Researcher: The surface this nanobody covers, on a DUF1684 domain-containing protein from Bacteroidota, is a patchwork of loops, strands and helices, rich in tyrosines and charged side chains.

The target: MKHLLIVSFLLFNSISIAQEKTSITESRAAQDELNKEYTNPETTIFKPEDFKNFTGLEFYPIDEKFIVKARLIRTPNEKPFLMPTTTNRLPEYVKYGEAHFSIDGKDFVLSLFKSTQPYDEPGYEDYLFLPFTDLTSGDGSYGGGRYLDQRIPVGDTLTLDFNKAYNPYCAYNERYSCPIPPKENDLLIRIEAGVKEFHKN

The starting nanobody: DVQLVESGGGLVQAGGSLRLSCAASGFTFSDFHMYWGRQAPGKGREWVSGISSSGSLTAYASSVKGRFTISRDNAKNTLYLQMNNLKPEDTALYYCARDNPLPRELDYWGQGTQVTVSS

Here is the predicted structure of the unmutated complex.
């Protein structure tokens, strides 16, 4: 019964997700899910006083311009390195590859990273970490940059949906230790999509 | 059911030493990076020291570098922190933690063990 339910659920959800996943529908669903996580008192990362006054995450309006196809170029010969964080913690990552894309006819590259320790959450074995800064960092969005979640693709094409960009937990609660986006992932463009800077009331 | 249980805290005179232990269960200990953190009264949490899954890479906060040594015994599922030349400013609740490489998932934390350094 459990295995039959899992197989049927995954099959129907995969078909439904593929049929329902237009770029805008997926963007909106991701923002709603993120906001649900932050407003749930059992999962929230806010300090109690901040949570008391919290009414929801602020987002830029969803903009299709910031949903782009990228070509993944693998970097299998890169060595592990220690990624700086907002603390003295130095988690170990390896550069997995480069996402090459265009916005408004201008070309950009973002490096994707994989932790050297296992992703032991079921279904995240193929997770790729995409930290970035852009010209909104400190001017509309969190000054420490933002993150995107990615997955290892079957082929060499990724969808980068910047409307799904979210803040490191450190933007909300300094108890957390958060990777700092590498300088190579500093985009010289305003990415007016995704979550906005958090303001205490 | 991840569990992290710290021990070895106590009262010690400045200049003294303590060795903290963290017994881990509920996961494959040798697969994960581990770290120690601390929280002094009225202050935020501070990352103290971390160690890679194999034990081959270690890192320290500048405030403890040269005085503290992190280690692990993967056969015993135990993380250690050797604290030498203790100072009153090292007084804190010390806790061990298992890293979570997913940015939207919480780390796992122990309850902590109190270290008090008297002058």
């Amino acid at each position: 019964m459990k295995h039959l339910l899992i197989v049927s659920f995954l099959l129907f959800n995969s078909i439904s997700i593929a049929q329902e996943k237009t770029s805008i529908t997926e963007s909106r669903a991701a923002q709603d899910e993120l906001n649900k996580e932050y407003t749930n008192p059992e999962t929230t990362i806010f300090k109690p006083e901040d949570f008391k006054n919290f009414t929801g995450l602020e987002f830029y309006p969803i903009d299709e311009k910031f949903i782009v196809k990228a070509r993944l170029i693998r970097t299998p010969n890169e060595k592990p390195f220690l990624m700086p964080t907002t603390t003295n913690r130095l988690p170990e990552y390896v550069k997995y590859g480069e996402a090459h894309f265009s916005i408004d006819g201008k070309d950009f590259v973002l490096s994707l990273f994989k932790s050297t320790q296992p992703y032991d959450e079921p279904g995240y074995e193929d997770y790729l970490f995409l930290p970035f800064t852009d010209l909104t960092s400190g001017d509309g969005s969190y000054g420490g940059g933002r993150y995107l979640d990615q997955r290892i693709p079957v082929g060499d094409t990724l969808t980068l949906d910047f409307n799904k960009a979210y803040n490191p937990y450190c933007a909300y609660n300094e108890r957390y230790s958060c990777p700092i986006p590498p300088k190579e992932n500093d985009l010289l463009i305003r990415i007016e999509a995704g979550v906005k800077e958090f303001h205490k009331n | 059911d991840v569990q992290l249980v710290e021990s070895g805290g106590g009262l010690v005179q400045a200049g003294g030493s303590l060795r903290l232990s963290c017994a881990a269960s509920g996961f494959t200990f040798s697969d994960f990076h581990m770290y120690w953190g601390r929280q002094a009264p009225g202050k935020g949490r501070e990352w103290v020291s971390g160690i890679s899954s194999s034990g081959s890479l270690t890192a320290y906060a500048s405030s403890v570098k040269g005085r503290f040594t992190i280690s692990r015994d993967n056969a015993k599922n135990t993380l250690y922190l050797q604290m030498n030349n203790l100072k009153p400013e090292d007084t804190a609740l010390y806790y061990c933690a298992r890293d979570n490489p997913l940015p939207r998932e919480l780390d796992y934390w122990g309850q902590g063990t109190q270290v008090t350094v008297s002058s």

How do they meet?

Modeller: Every structure and binding outcome here is computed, not measured. The binder's CDR1 lies along the target loop from Gln117 to Asp120, its framework meets target Asn88 and Arg89, and CDR3 spreads over aromatic target residues including Tyr119, Tyr127 and Tyr169. Numbering runs sequentially along each chain rather than by an antibody scheme. Each design is compared with its parent, the best so far.

Researcher: What do H33R and R104I do together?

Modeller: That design is predicted to bind far worse. In the parent, binder His33 touches target Gln117, and binder Arg104 forms salt bridges with target Glu37 and Asp149. The variant has no reliable placement, so contacts cannot show which mutation is responsible.

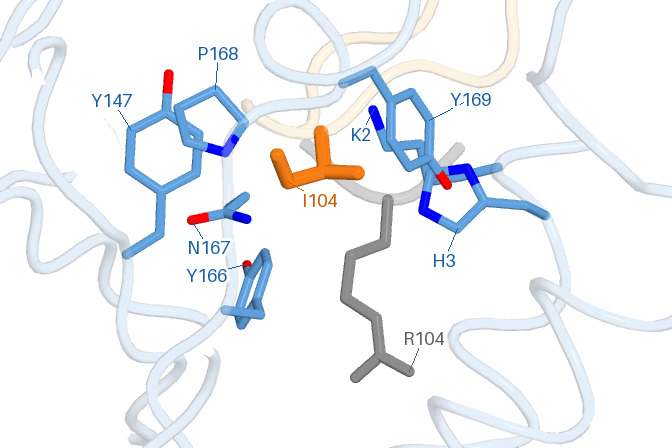
R104I, with the old side chain gray, the new one orange, and target residues including Tyr147, Tyr166 and Tyr169 blue. The close-ups each come from a single predicted structure, whose polar contacts are dashed; some don't hold up in repeat predictions, and the text doesn't count them.

Researcher: And F32L, Y35V and R98L?

Modeller: They are computed to be strongly unfavorable. The parent's Phe32 and Tyr35 rest against target Pro118 and Arg89 respectively, while its Arg98 pairs with target Asp120. The new pose is uncertain, but losing those rings and that charge plausibly removes support.

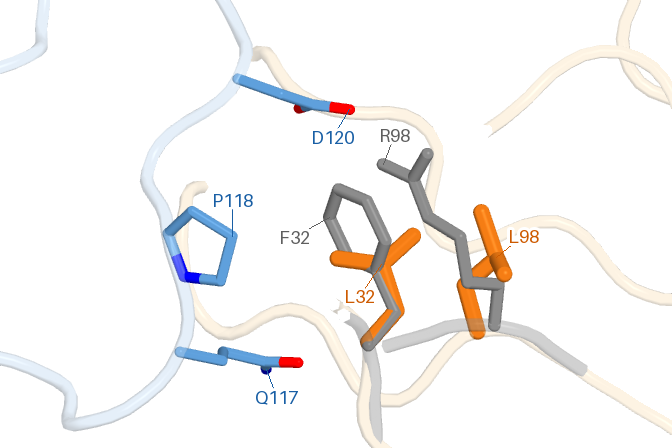
F32L and R98L, laid onto the parent's pose, with target Gln117, Pro118 and Asp120.

Researcher: What about R104N alone?

Modeller: Predicted binding is about the same, so the parent stays. Binder Asn104 gives up the salt bridges, but contacts target Tyr147, Pro168 and Tyr169 and hydrogen-bonds to the Tyr169 backbone. A positive charge seems dispensable here, perhaps because these contacts compensate.

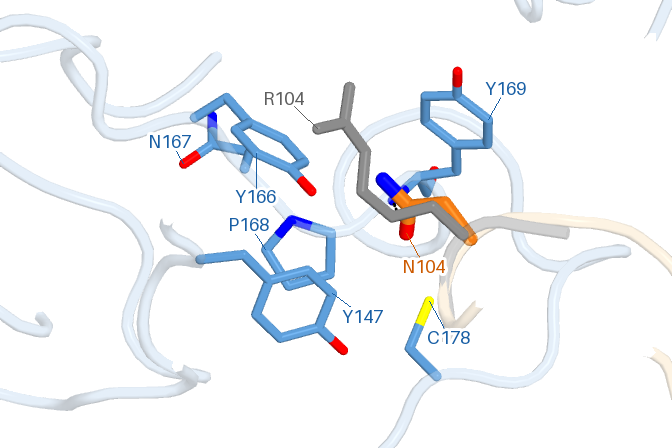
R104N, with the parent laid onto the new pose, near target Tyr147, Pro168 and Tyr169.

Researcher: How does P101A fare?

Modeller: It is predicted to bind worse. Binder Pro101 nestles against target Ser115 and Tyr119, whereas the alanine variant cannot be placed with confidence. Proline restricts the backbone, so it may shape CDR3 as well as supply contact.

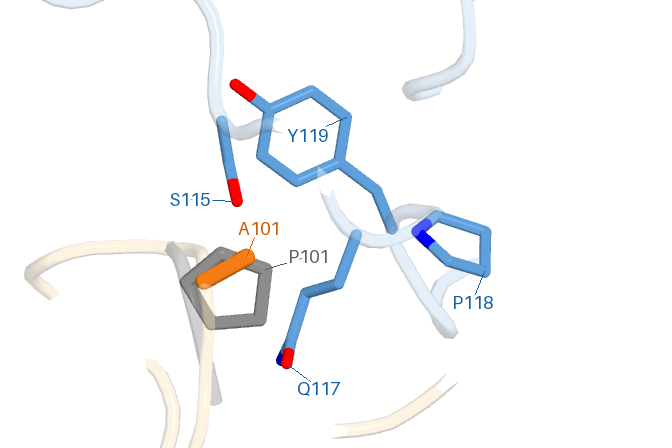
P101A beside target Ser115, Gln117 and Tyr119.

Researcher: What happens with the charge reversal E105K?

Modeller: This design is predicted to bind better and becomes the parent. Binder Glu105 sits close to target Glu121, negative against negative; Lys105 instead lies against target Tyr124. Relief of that repulsion is a likely reason, perhaps helped by lysine's long hydrocarbon stem meeting the ring.

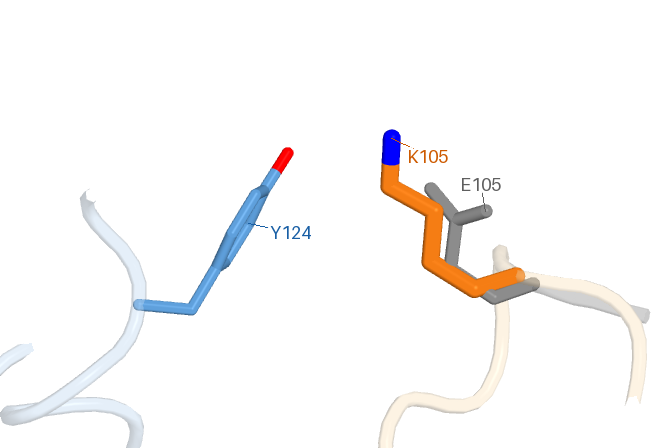
E105K beside target Tyr124.

Researcher: What of H33R, D99Q and L102W?

Modeller: The combination is computed to be highly unfavorable, and gives no trustworthy pose. Glutamine cannot keep binder Asp99's salt bridge to target Arg89. Tryptophan may also crowd the space binder Leu102 fills among target Tyr119, Tyr124 and Tyr127, though neither effect can be separated from H33R.

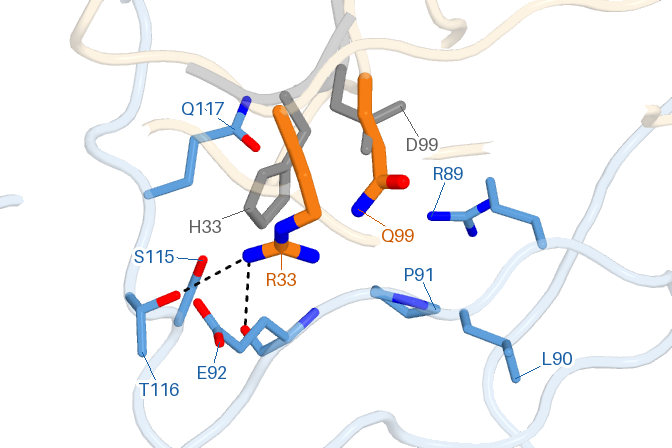
H33R and D99Q with target Arg89, Glu92 and Gln117.

Researcher: And F32S, R98H and N100R?

Modeller: These are predicted to make binding much worse. Binder Arg100 gains a salt bridge to target Glu121, but binder Tyr108 loses its hydrogen bond there. Binder Ser32 and His98 only graze the target loop, giving up ring packing and the salt bridge to target Asp120. The losses apparently outweigh the gain.

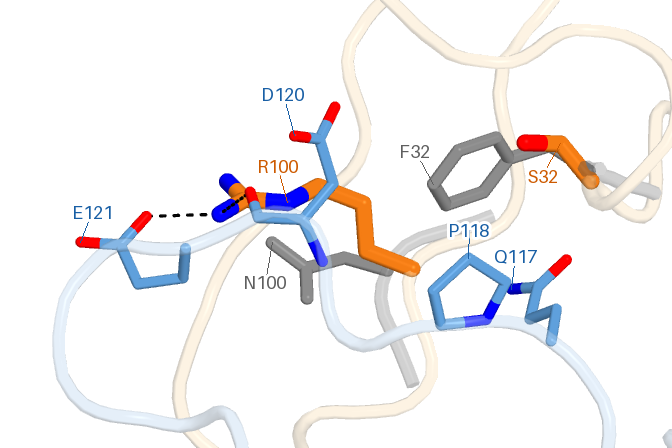
F32S and N100R with target Gln117, Pro118, Asp120 and Glu121.

Researcher: What comes of D99G with L106E?

Modeller: The pair is computed to be favorable, and both are carried forward. Binder Gly99 loses the salt bridge to target Arg89. At binder position 106, leucine's contact with target Tyr169 gives way to glutamate's salt bridge with target Arg175 and hydrogen bond to Tyr176. Those polar partners may explain the gain, but neither mutation appears alone.

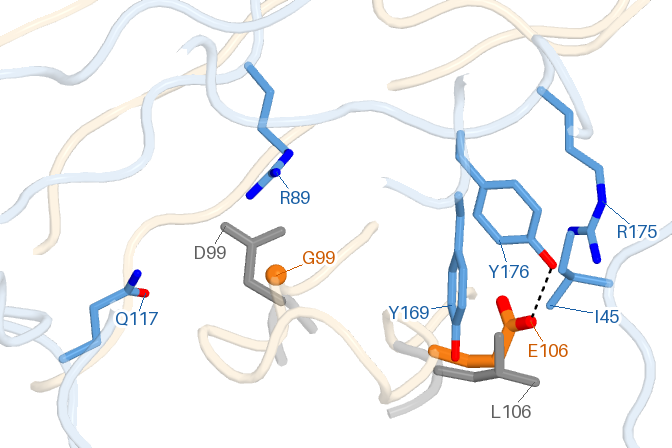
L106E and D99G with target Arg89, Tyr169, Arg175 and Tyr176.

Researcher: How about P101F, L102I and K105P?

Modeller: Binding is predicted to be far worse. In the parent, these residues cover target Tyr119, Tyr124 and Tyr127, and binder Lys105 pairs with target Glu121. No dependable pose emerges, though removing one proline and adding another could distort CDR3.

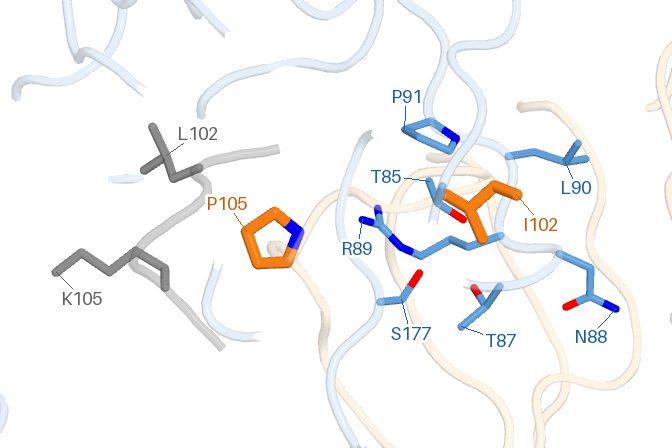
K105P and L102I, laid onto the parent's pose, with target Thr87, Asn88 and Arg89.

Researcher: What do F32Y and H33I change?

Modeller: They are computed to be roughly neutral and are not kept. Binder Tyr32 adds hydrogen bonds to target Asp120 and the Pro118 backbone, while binder Ile33 keeps the backbone bond to target Gln117 and reaches Pro91. New hydrogen bonds need not pay, since they often replace bonds to water.

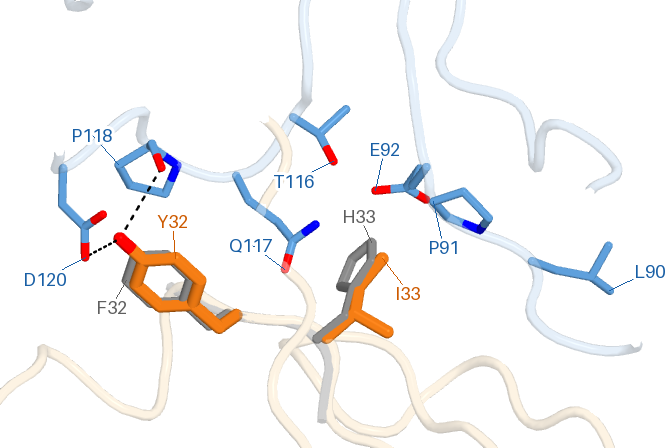
H33I and F32Y with target Pro91, Gln117, Pro118 and Asp120.

Researcher: And F32M, R98N and P101Y?

Modeller: This variant is predicted to bind much worse, and its placement is unresolved. It removes the ring against target Pro118, the charge paired with target Asp120 and the proline against target Tyr119. Any of these could matter.

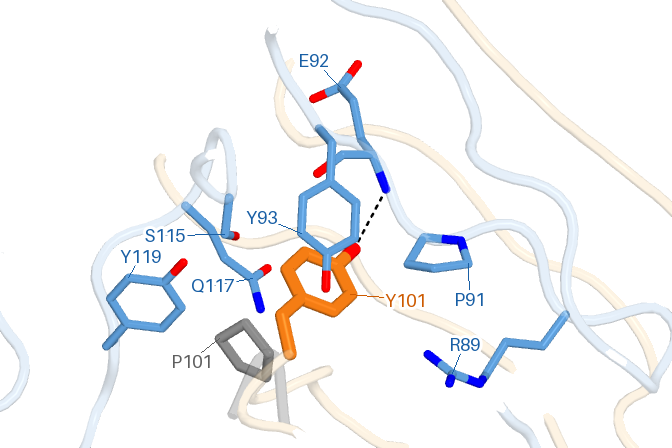
P101Y with target Tyr93, Ser115, Gln117 and Tyr119.

Researcher: What about L57H with R104Y?

Modeller: Together they are computed to be unfavorable. Binder His57 meets target Leu82 more fully than leucine does, and binder Tyr104 exchanges salt bridges for packing against target Tyr127 and Asp149. Elsewhere, binder Pro101 loses target Ser115, and binder Lys105 stops packing against target Glu121. The contacts single out no cause.

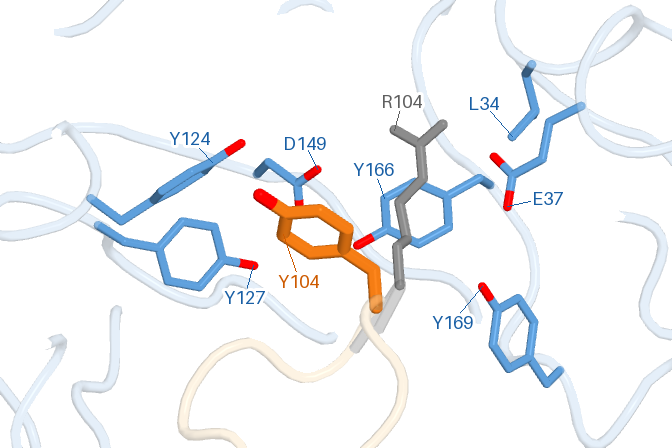
R104Y with target Glu37, Tyr127, Asp149 and Tyr166.

Researcher: And D31H with R104F?

Modeller: Predicted binding hardly changes, and the parent remains. Binder His31 touches target Pro118 just as aspartate does. Binder Phe104 loses the salt bridges but lies against target Tyr124, Tyr127 and Tyr166, keeping its backbone bond to Tyr169. Aromatic packing may substitute for charge pairing.

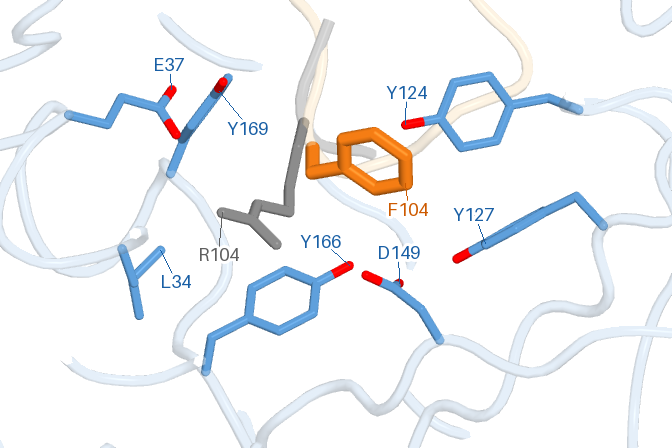
R104F with target Tyr124, Tyr127, Asp149 and Tyr166.

Researcher: How do H33S, S52T and G99D fare?

Modeller: The design is predicted to bind better, making it the parent. Binder Ser33 replaces histidine's packing with hydrogen bonds to target Glu92 and the Leu90 backbone, and binder Ser53 now bonds to that glutamate too. Binder Thr52, with its extra methyl, reaches target Leu82 and Leu90 where serine has no lasting contact. Binder Asp99 restores the salt bridge to target Arg89. The credit belongs to the set.

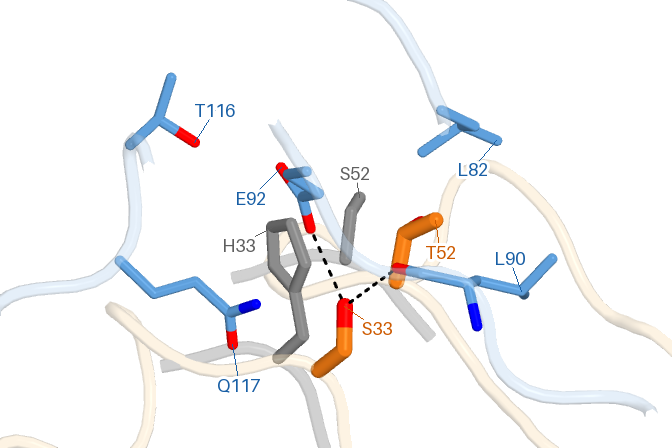
H33S and S52T with target Leu82, Leu90, Glu92 and Gln117.

Researcher: What does P101D do?

Modeller: It is computed to be unfavorable. Binder Asp101 gains a salt bridge to target Arg89 and hydrogen bonds to Ser115 and Gln117, but loses proline's contact with target Tyr119. Binder Ser33 also loses its bonds to target Leu90 and Glu92. As with alanine, the loop may miss proline's rigidity, and burying a charge could add a cost.

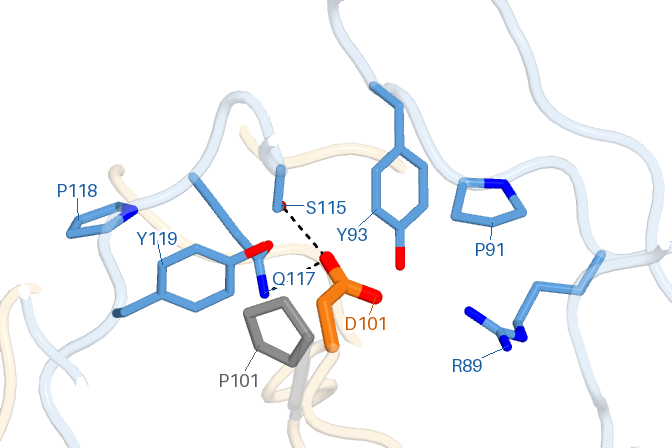
P101D with target Arg89, Ser115, Gln117 and Tyr119.

Researcher: And G50I?

Modeller: That mutation is predicted to make binding worse. Binder Gly50 just brushes target Asn88 and Leu90, whereas isoleucine presses against target Arg89. Binder Thr52 loses target Leu82, and binder Ser33 again loses its side-chain bonds, suggesting that the bulk displaces neighbors.

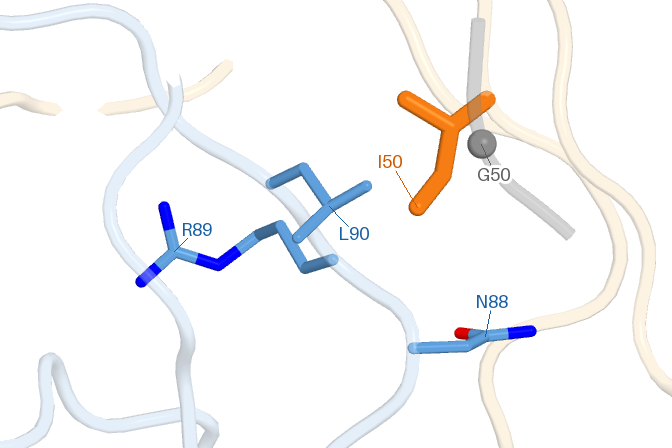
G50I beside target Asn88, Arg89 and Leu90.

Researcher: What about S33E, L102F and K105F?

Modeller: They are computed to be very unfavorable. Binder Glu33 pairs with target Arg89 instead of bonding to Leu90 and Glu92. Binder Phe102 reaches target Asp149 but leaves Tyr119 and Glu121, while binder Phe105 touches target Glu121 and Tyr124 without a positive charge. Binder Trp47 and Thr52 lose contacts too, so the larger residues may unsettle the overall fit.

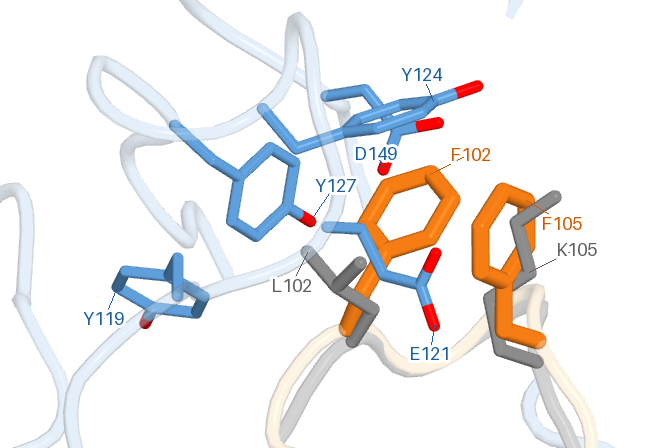
L102F and K105F with target Tyr119, Glu121, Tyr124 and Tyr127.

Researcher: And Y35H, I51V and T58S?

Modeller: The design is predicted to bind about as well as the parent, which stays. Binder His35 keeps a ring against target Arg89, and binder positions 51 and 58 give up only glancing contact with target Leu90. Binder Ser33 loses its side-chain bonds here too, so that loss alone probably does not explain P101D or G50I.

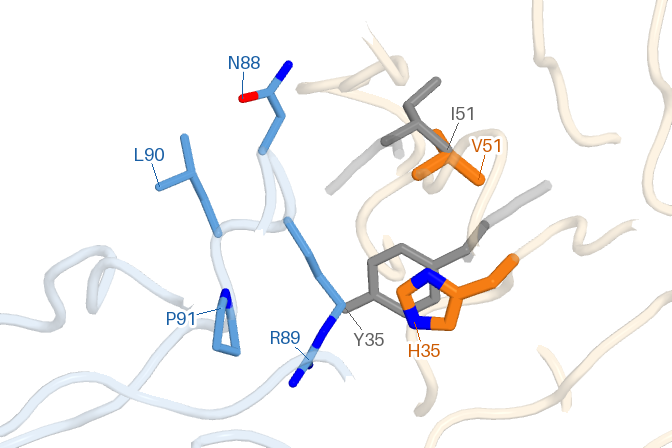
Y35H and I51V with target Asn88, Arg89 and Leu90.

Researcher: Which design comes out best overall?

Modeller: The one carrying H33S, S52T, E105K and L106E, with binder Asp99 as at the start. It is predicted to bind far better than the starting nanobody, with a confidently modelled interface.

Its sequence: DVQLVESGGGLVQAGGSLRLSCAASGFTFSDFSMYWGRQAPGKGREWVSGITSSGSLTAYASSVKGRFTISRDNAKNTLYLQMNNLKPEDTALYYCARDNPLPRKEDYWGQGTQVTVSS

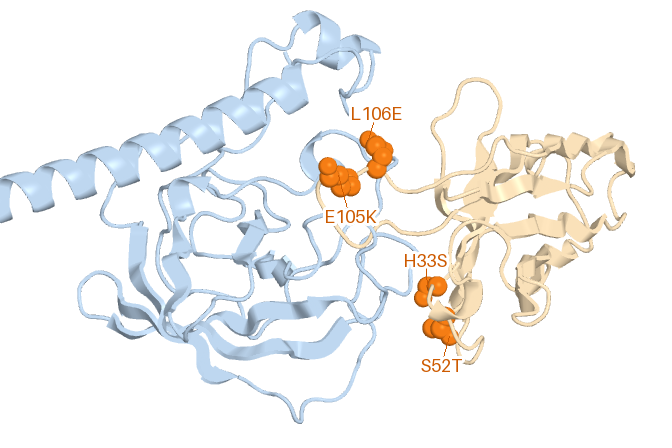
The whole final complex, with the target pale blue, the binder pale orange and side chains that differ from the start as orange spheres.

Researcher: So what does this target want from a binder?

Modeller: The predictions favor a CDR3 that fits the target's aromatic patch through Pro101, Leu102 and Pro103, with the clearest evidence for proline at 101. Around it they favor complementary partners: binder Arg98 for target Asp120, binder Lys105 near target Glu121, and binder Glu106 by target Arg175 and Tyr176. Binder Asp99 pairs with target Arg89, although a favorable design also does without it. Binder position 104 tolerates asparagine and, alongside D31H, phenylalanine.

Elsewhere on the binder, the favored combination has rings at 32 and 35, a small polar residue at 33, threonine at 52 against the target's leucines, and glycine at 50, though most of these are judged only in groups. The predictions argue against an acid at 105, bulk at 50, replacing Pro101, and stripping Phe32 and Arg98 together, even when the substitutes make new contacts.